# Reading a nanobody interface on a CoA-binding domain protein, one change at a time

The surface in question is a shallow patch made of loops and one helix. The loops supply glycine, proline, serine and threonine, along with a lysine. The helix adds a valine, a methionine and several charged residues. It belongs to a CoA-binding domain-containing protein from Pichia, and the binder covering it is a nanobody of 112 residues. Every structure and outcome here is a computer prediction; no assay stands behind any of them.

Target sequence: MFFAPGRKYAVLGASTNRGKFGNKILRWYINHKLPVKPINPSAEEVEGVKAYPTLNKYIEDLSISDEPIGVSVVTPPQVSFEMFKEVLEKRNADKIASIWFQPGSFDSKVVKYVIEKLGVSKDSVISNNDCILVSGEGKLRDEI

Starting nanobody: EVQLVESGGGLVQAGGSLRLSCVASGIDISDDFMAWYRQPPGNERDWVATIWGKLTYYADSVKGRFTVSRDNAKNTLYLQMNSLEPEDTATYYCWDSDSNIWGQGTLVTVSS

Predicted complex (target, then binder):
């Protein structure tokens, strides 16, 4: 499952530009009252929320009692792969519970990597071209 | 109408350097993922480099030799290519993630 009670989220590829999907997806989390942080290499905040330059920087800021996070991915496949490779290199794989790959953010290489190397359950990885802006509310209702 | 126009390709000897430019119009690329790809003659298009804000990523085959950069004031993406090898011969394409638009390409030929 992608959603879970008490789970915190990240938007990997968040954007300060409100016309872009990385911004729209961040605002979707905010509007649904889900705890979320934008991942953007240059911005200090997005939509009033503190931004982190990498997934690892956000993970390092989590408290010891925080559950593993869900990640909405809006980065191109090559960037997605490198970002998750960095998570594994820092030994933070156990801090990723679920991954929702937005359309255009994945290929077979990165999906295989997050399941086989990062160890995320196949049932917790969305890589079927579903968009959270379309299917997210129904899935949230079904899983929480 | 979104357009990406590559330029700067040409014939260069092995060991030489070349700088490619990609001028964007109809979109603001300052917050986009922008990438260079290349298509060697008779082969598939291969990823070369991506830039996003301050972050850059490179294919293993070009790491240390190529540098991607962006000038937001000119809405232009660059690829500095150093220590060129004959296997770098390809048509180089610029790509913008948000629009999913490709340029028409610029041919680079590296002679031995």
């Amino acid at each position: 499952m992608f959603f879970a009670p008490g789970r915190k989220y990240a938007v990997l590829g968040a954007s300060t530009n409100r016309g872009k999907f990385g911004n729209k997806i961040l605002r979707w989390y905010i509007n649904h009252k889900l705890p979320v942080k934008p991942i953007n290499p240059s911005a200090e905040e997005v939509e009033g929320v503190k931004a982190y330059p990498t997934l690892n920087k956000y993970i390092e800021d989590l408290s010891i009692s925080d559950e593993p996070i869900g990640v909405s991915v809006v980065t191109p496949p090559q960037v997605s792969f490198e970002m998750f490779k960095e998570v594994l290199e820092k030994r933070n794989a156990d801090k990723i519970a679920s991954i929702w790959f937005q359309p255009g953010s994945f290929d077979s290489k990165v999906v295989k990597y997050v399941i086989e190397k990062l160890g995320v359950s196949k049932d917790s990885v969305i890589s079927n071209n579903d968009c959270i802006l379309v299917s997210g509310e129904g899935k949230l209702r079904d899983e929480i | 109408e979104v357009q990406l126009v590559e330029s700067g390709g040409g014939l260069v000897q092995a060991g030489g350097s070349l700088r490619l430019s990609c001028v964007a119009s109809g979109i603001d690329i300052s917050d986009d993922f922008m990438a260079w790809y290349r298509q060697p003659p008779g082969n598939e298009r291969d990823w070369v480099a991506t830039i996003w804000g301050k972050l850059t990523y490179y294919a293993d085959s070009v790491k240390g030799r190529f540098t991607v950069s962006r000038d937001n004031a000119k809405n232009t993406l660059y690829l500095q290519m150093n220590s060129l090898e004959p296997e770098d011969t390809a048509t180089y394409y610029c790509w913008d993630s948000d629009s999913n638009i490709w340029g028409q390409g610029t041919l680079v030929t590296v002679s031995s």

Residues are numbered sequentially along each chain, not by an antibody scheme.

In the starting model, the binder's CDR1 places Asp31 and Asp32 near the target's Ser15 and Lys20, and Phe33 against Thr75, Pro76 and Val79. From CDR2, Trp52 covers Gly13, Asn40, Pro41 and Met83, Leu55 touches Pro41, and Tyr57 lies against Val79 and Glu82. CDR3 adds Trp95 on Pro76 and Asp98 beside Lys20. Each variant below is compared with the working design, meaning the best one so far.

## 1. D28W with D32A

Do D28W and D32A, two CDR1 changes made together, raise binding?

Prediction: They don't; binding is expected to fall sharply, so the working design stays as it was.

Asp28 has no steady contact with the target, while Asp32 forms a salt bridge with the target's Lys20. With both changed, the model no longer settles on a trustworthy placement. Alanine has no charge to offer Lys20, which may contribute, but the bulky tryptophan arrives at the same time and the two effects can't be separated.

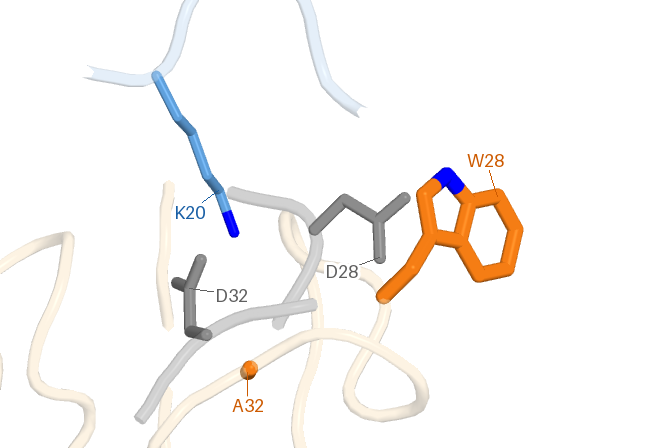
Close-up of D28W and D32A near the target's Lys20, with the old side chains in gray, the new ones in orange and the target in blue. Throughout, dashed lines are the polar contacts of just the one model drawn; only those that persist from model to model count as bonds in the text.

## 2. Y57H

What does Y57H, in CDR2, do to the interaction with the target?

Prediction: It loosens the interaction badly, and the change is not kept.

Tyr57 packs against the target's Val79 and Glu82. With histidine there, no reliable pose emerges. Histidine also has a ring, but a smaller and more polar one, so it probably covers this mixed greasy and acidic spot less well.

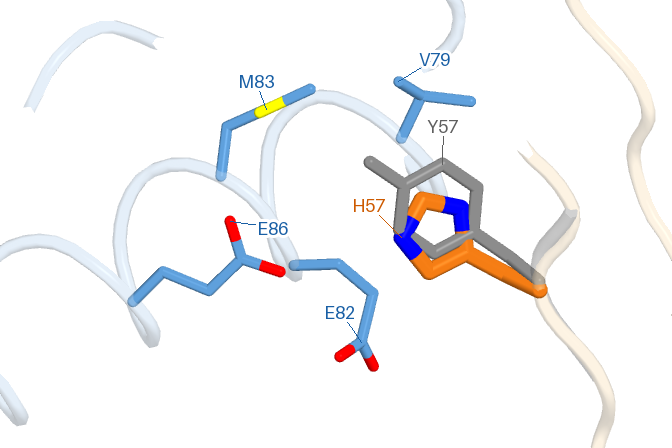
Close-up of Y57H, with the target's Val79, Glu82, Met83 and Glu86 drawn.

## 3. D28T with Y58L

Are D28T in CDR1 and Y58L in CDR2 likely to be harmful to binding?

Prediction: No, together they are likely beneficial, and both are carried forward.

Neither original residue holds a steady contact. Thr28 doesn't gain one, and Leu58 only grazes the target's Glu82. The one clear difference is elsewhere: the binder's Trp52 now also packs on Val79. These contacts don't really explain the gain, nor do they show which change matters.

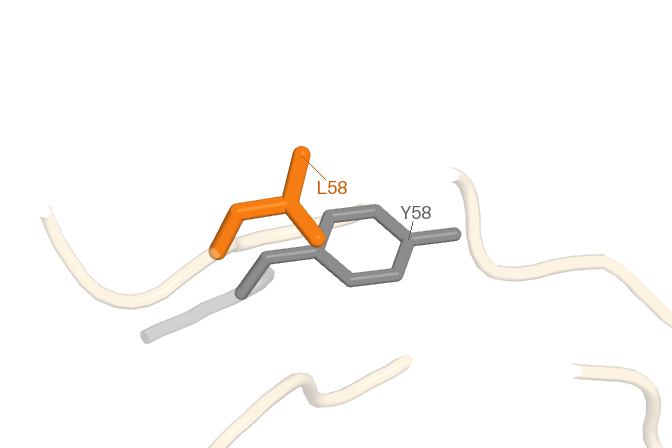
Close-up of Y58L, where no target residue is close enough to be drawn.

## 4. F33Y with Y57R

Is the pair F33Y, in CDR1, and Y57R, in CDR2, deleterious to binding of the target?

Prediction: Yes, strongly deleterious; the working design keeps Phe33 and Tyr57.

Phe33 sits on the target's Thr75, Pro76 and Val79, and Tyr57 on Val79 and Glu82. The model finds no dependable pose for the pair. An arginine near Glu82 might look attractive on charge alone, but that attraction evidently doesn't rescue this combination. Which change does more damage is unknown.

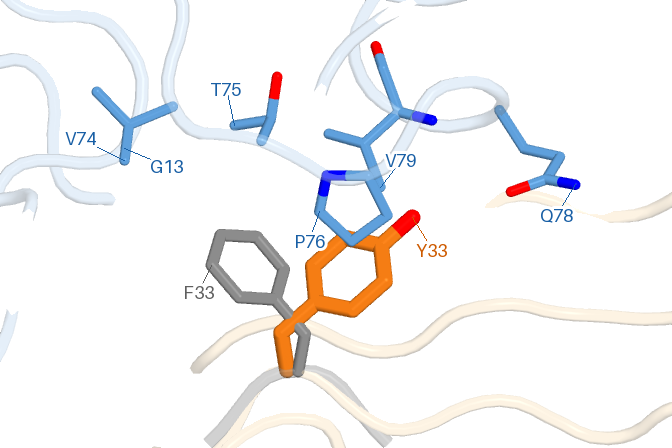
Close-up of F33Y, with the variant laid onto the earlier design's pose and the target's Thr75, Pro76 and Val79 among the residues drawn.

## 5. F33M

Assume F33M were introduced in CDR1. Is binding to the target predicted to drop?

Prediction: No, it's predicted to rise, and Met33 joins the working design.

Met33 keeps its hold on the target's Pro76 but gives up steady packing on Thr75 and Val79. Asp32 and Asp98 both lose their salt bridges with Lys20. In return, the backbones of Asp31 and Gly53 each hydrogen-bond to the target's Ser42, and Leu55 reaches Thr54. Methionine is slimmer and more flexible than phenylalanine, which may let the binder settle into this different set of contacts.

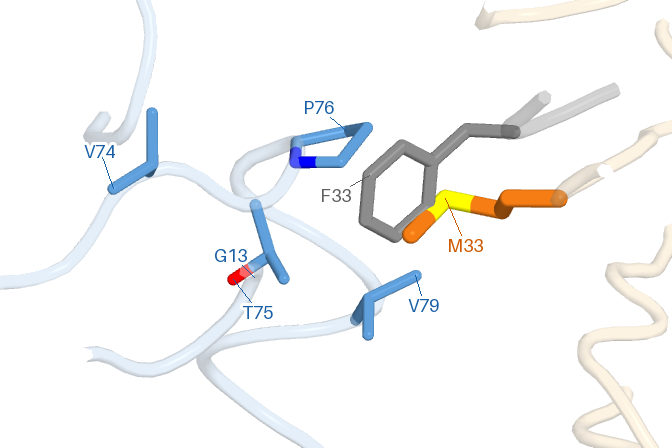
Close-up of F33M, with the target's Thr75, Pro76 and Val79 among the residues drawn.

## 6. W52K with G53D

Does the CDR2 pair W52K and G53D leave binding unchanged?

Prediction: No, binding goes down, and by a wide margin; neither change is kept.

Trp52 now spans the target's Gly13, Asn40, Pro41, Thr75, Val79 and Met83, while Gly53 offers its backbone to Ser42. The variant yields no convincing pose. Lysine is charged and lacks the broad ring system, so it is probably a poor substitute on this largely nonpolar surface, though G53D may share the blame.

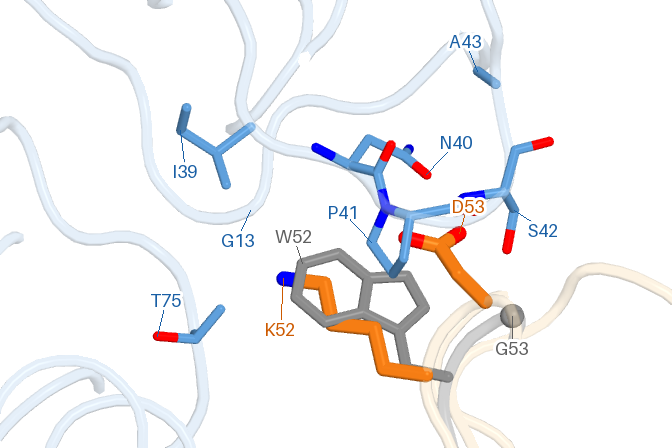
Close-up of W52K and G53D, with the variant laid onto the earlier design's pose and the target's Asn40, Pro41 and Ser42 among the residues drawn.

## 7. W52I

Does W52I, made alone in CDR2, raise binding?

Prediction: It doesn't; it lowers it severely, and Trp52 stays.

This variant isolates the position. Isoleucine is greasy like tryptophan, yet the pose becomes unreliable. The likely reason is size: a small side chain can't cover the six target residues that Trp52 touches, from Gly13 to Met83.

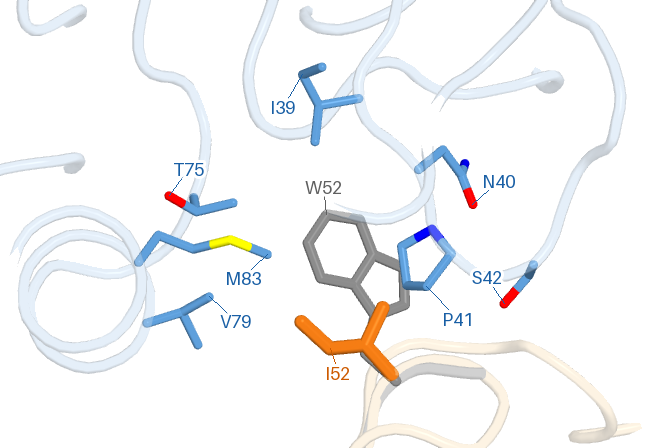
Close-up of W52I, with the variant laid onto the earlier design's pose and the target's Asn40, Pro41, Val79 and Met83 among the residues drawn.

## 8. G53D with L55G

What do G53D and L55G, both in CDR2, do to the interaction with the target?

Prediction: They loosen it greatly, and the working design is unchanged.

Gly53 starts with its backbone bonded to the target's Ser42, and Leu55 packs on Pro41 and Thr54. In the variant, neither Asp53 nor Gly55 keeps a steady contact, and the binder sits in a different pose. Glycine has no side chain with which to replace leucine's packing, a plausible part of the loss, but the changes are not separated.

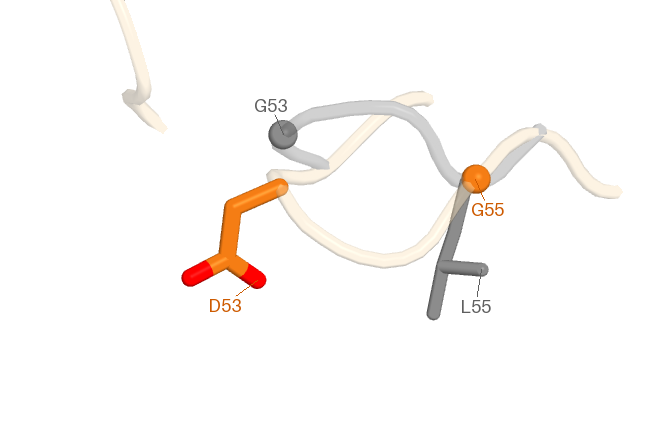
Close-up of G53D and L55G, with the old binder laid onto the new pose and no target residue close enough to be drawn.

## 9. D31E with M33F

Is the CDR1 pair D31E and M33F likely to be harmful to binding?

Prediction: Yes, likely harmful, so Asp31 and Met33 remain.

Phe33 regains its packing on the target's Thr75, Pro76 and Val79, and Asp32 and Asp98 recover their salt bridges with Lys20. Yet residue 31 loses its hold on Ser42, as does the backbone of Gly53. Leu55 leaves Thr54, and Tyr57 loses a hydrogen bond to Glu86. The result agrees with the earlier preference for methionine at 33, but D31E could contribute too.

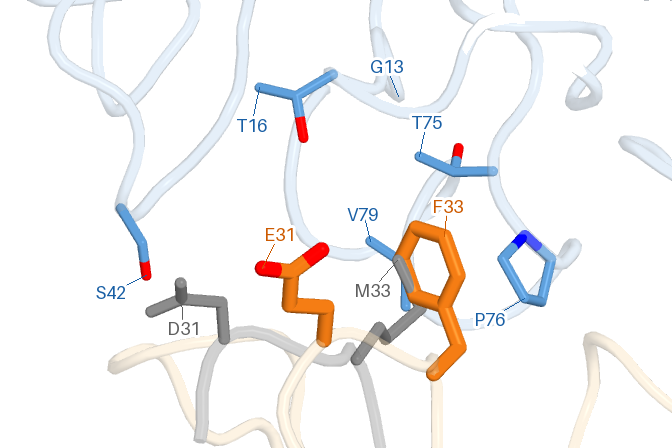
Close-up of D31E and M33F, with the target's Ser42, Thr75, Pro76 and Val79 among the residues drawn.

## 10. Y57G

Is Y57G, a single change in CDR2, deleterious to binding of the target?

Prediction: Yes, highly deleterious; Tyr57 is retained.

In the working design, Tyr57 packs on the target's Glu82 and Glu86 and hydrogen-bonds to Glu86. Glycine removes the whole side chain, and with it any means of making these contacts. The model then finds no secure pose.

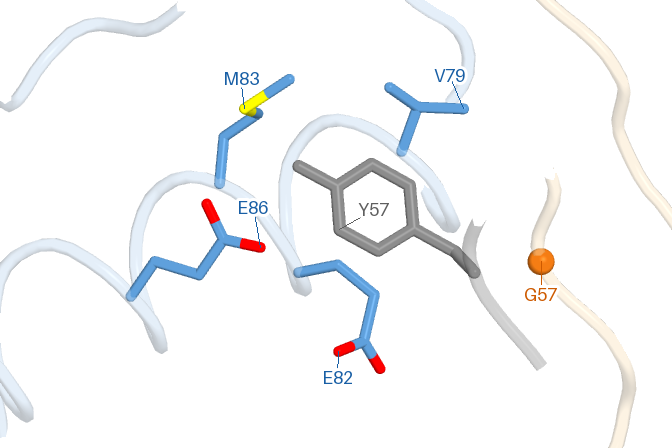
Close-up of Y57G, with the target's Val79, Glu82, Met83 and Glu86 drawn.

## 11. D31E with G53D

Assume D31E, in CDR1, and G53D, in CDR2, were introduced. Is binding to the target predicted to drop?

Prediction: Yes, predicted to drop a long way, and both changes are set aside.

Asp31 and Gly53 both approach the target's Ser42 through backbone hydrogen bonds, and Asp31 packs there as well. The variant has no pose worth trusting. Both replacements add bulk beside Ser42, which may crowd the contact, but their separate effects remain unknown.

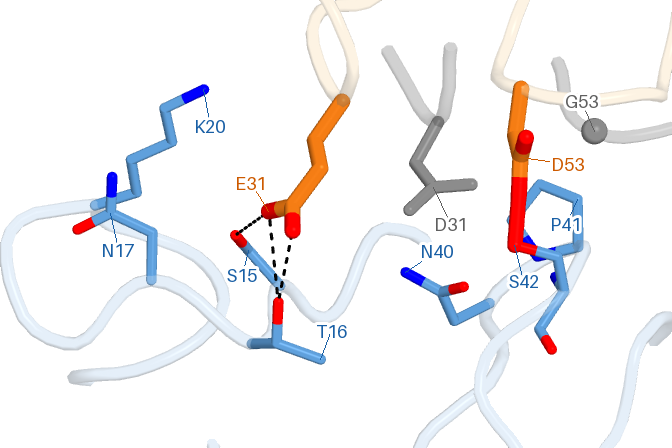
Close-up of D31E and G53D, with the target's Lys20, Asn40, Pro41 and Ser42 among the residues drawn.

## 12. D31S with S97R

Does pairing D31S in CDR1 with S97R in CDR3 leave binding unchanged?

Prediction: No, binding goes up, and both changes enter the working design.

Ser31 still packs on the target's Ser42 but loses the backbone hydrogen bond. Arg97 keeps its backbone bond to Lys20, and its side chain adds one to the backbone of Gly13. Asp98 gains a hydrogen bond to Asn17, while Gly53 loses Ser42 and Leu55 loses Thr54. Arginine's long polar side chain plausibly helps it reach Gly13, though the gain belongs to the pair.

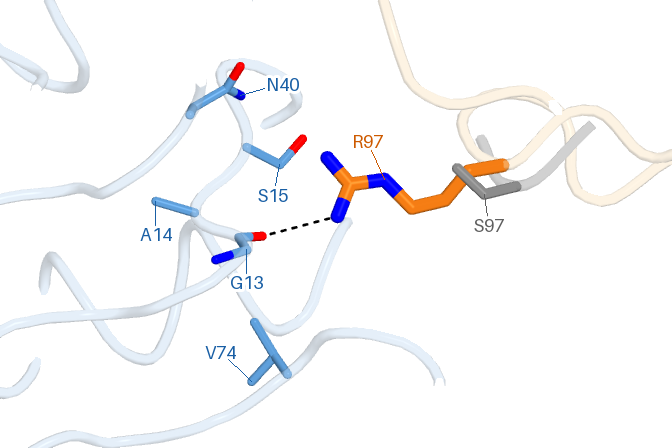
Close-up of S97R, with the target's Gly13, Ala14, Ser15, Asn40 and Val74 drawn.

## 13. W52Y with L55Y

Do W52Y and L55Y, both in CDR2, raise binding?

Prediction: They don't; they lower it heavily, and the working design stands.

Trp52 covers its broad patch from Gly13 to Met83, and Leu55 packs on the target's Pro41. With two tyrosines, no credible pose appears. Tyrosine is aromatic but smaller than tryptophan, so a ring alone may not be enough at 52; L55Y clouds that reading.

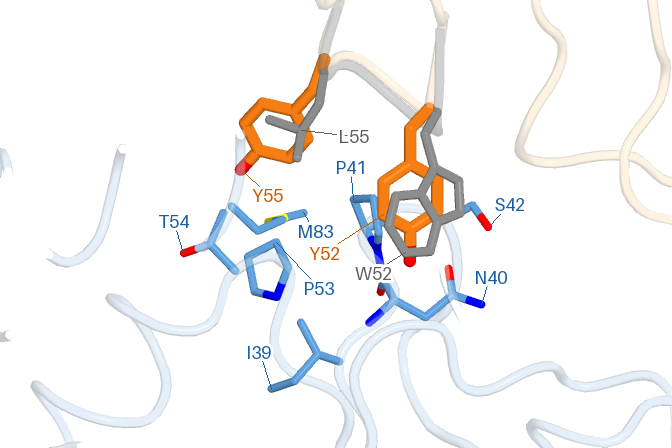
Close-up of W52Y and L55Y, with the variant laid onto the earlier design's pose and the target's Asn40, Pro41, Thr54 and Met83 among the residues drawn.

## 14. D32V with N100F

What do D32V, in CDR1, and N100F, in CDR3, do to the interaction with the target?

Prediction: They loosen the interaction, and neither is adopted.

Asp32 only brushes the target's Asn40 and Ser42, and Val32 merely grazes Ser42. Asn100 has a faint contact with Lys20 that Phe100 loses. Gly53 and Leu55 regain Ser42 and Thr54, and Arg97's side chain bonds to the backbone of Val74. However, Arg97's backbone bond to Lys20 and Asp98's bond to Asn17 disappear. Losing those polar links may outweigh the gains.

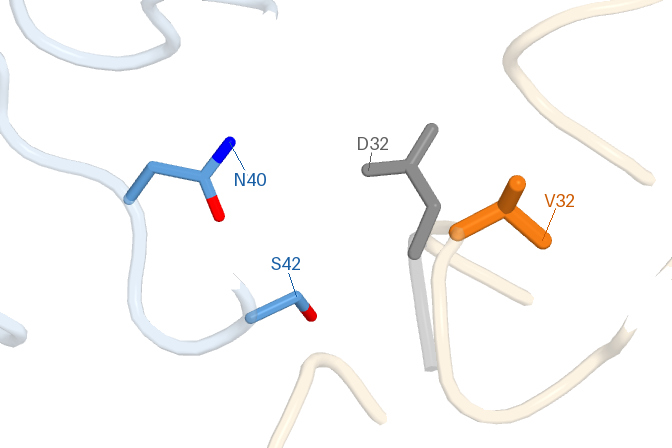
Close-up of D32V, with the target's Asn40 and Ser42 drawn.

## 15. S31N with D32Y

Are the neighboring CDR1 changes S31N and D32Y likely to be harmful to binding?

Prediction: Yes, likely harmful; Ser31 and Asp32 stay.

Asn31 touches the target's Ser42 more weakly than Ser31 does, and Tyr32 has no steady contact. Trp52 gains Leu12, Gly53 regains Ser42 and Leu55 regains Thr54. Against that, Tyr57 leaves Met83, and Arg97 loses its hydrogen bonds to both Gly13 and Lys20. The loss of Arg97's polar anchoring is a plausible reason for the decline.

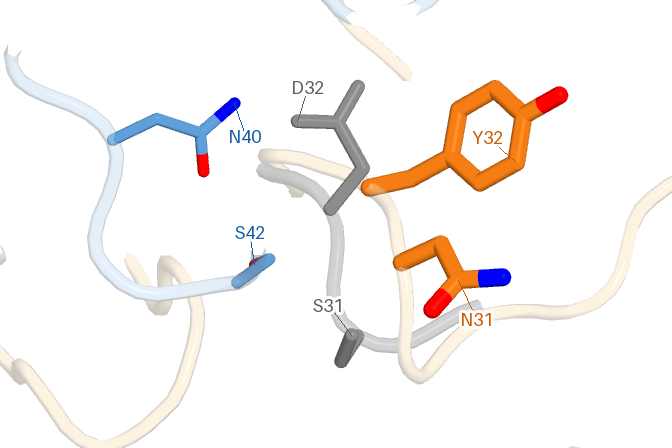
Close-up of S31N and D32Y, with the target's Asn40 and Ser42 drawn.

## The final design

The best design is the one reached with D31S and S97R. It carries D28T, D31S, F33M, Y58L and S97R, and is predicted to bind far better than the starting nanobody.

Final nanobody: EVQLVESGGGLVQAGGSLRLSCVASGITISSDMMAWYRQPPGNERDWVATIWGKLTYLADSVKGRFTVSRDNAKNTLYLQMNSLEPEDTATYYCWDRDSNIWGQGTLVTVSS

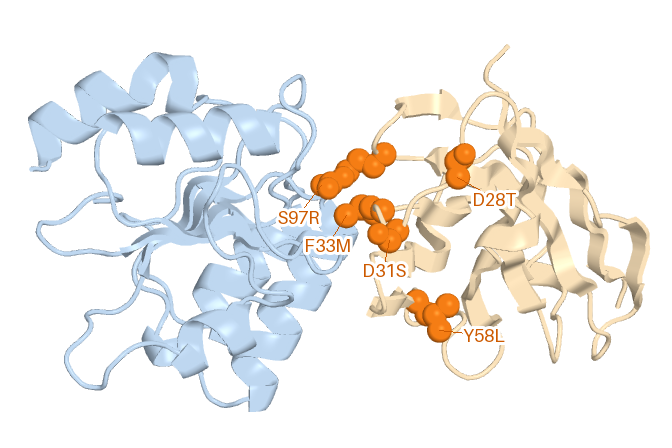
The whole final complex, with the target in pale blue, the binder in pale orange and the side chains that differ from the start as orange spheres.

## What this target wants from a binder

The predictions most clearly favor two CDR2 anchors. Position 52 wants tryptophan, broad enough to cover the target from Gly13 and Pro41 to Met83: isoleucine alone fails, and lysine and tyrosine fail in pairs. Position 57 wants tyrosine, which combines packing with a hydrogen bond to Glu86: histidine and glycine each fail alone, and arginine fails in a pair.

At 33, methionine against Pro76 is favored over phenylalanine. Serine at 31 and arginine at 97 are favored together, with their shares unresolved; glutamate at 31 appears only in losing pairs.

More tentatively, keep glycine at 53, leucine at 55 and aspartate at 32, since every replacement tried there loses, though always alongside another change. The salt bridge from Asp32 to Lys20 is not essential, because F33M improves the prediction without it.

What to avoid, then, is shrinking the two anchors or adding bulk and charge at 53. Two spots remain untested: the binder's Asp60 lies near the target's Glu82, and its Lys63 near Lys85, both pairings of like charge.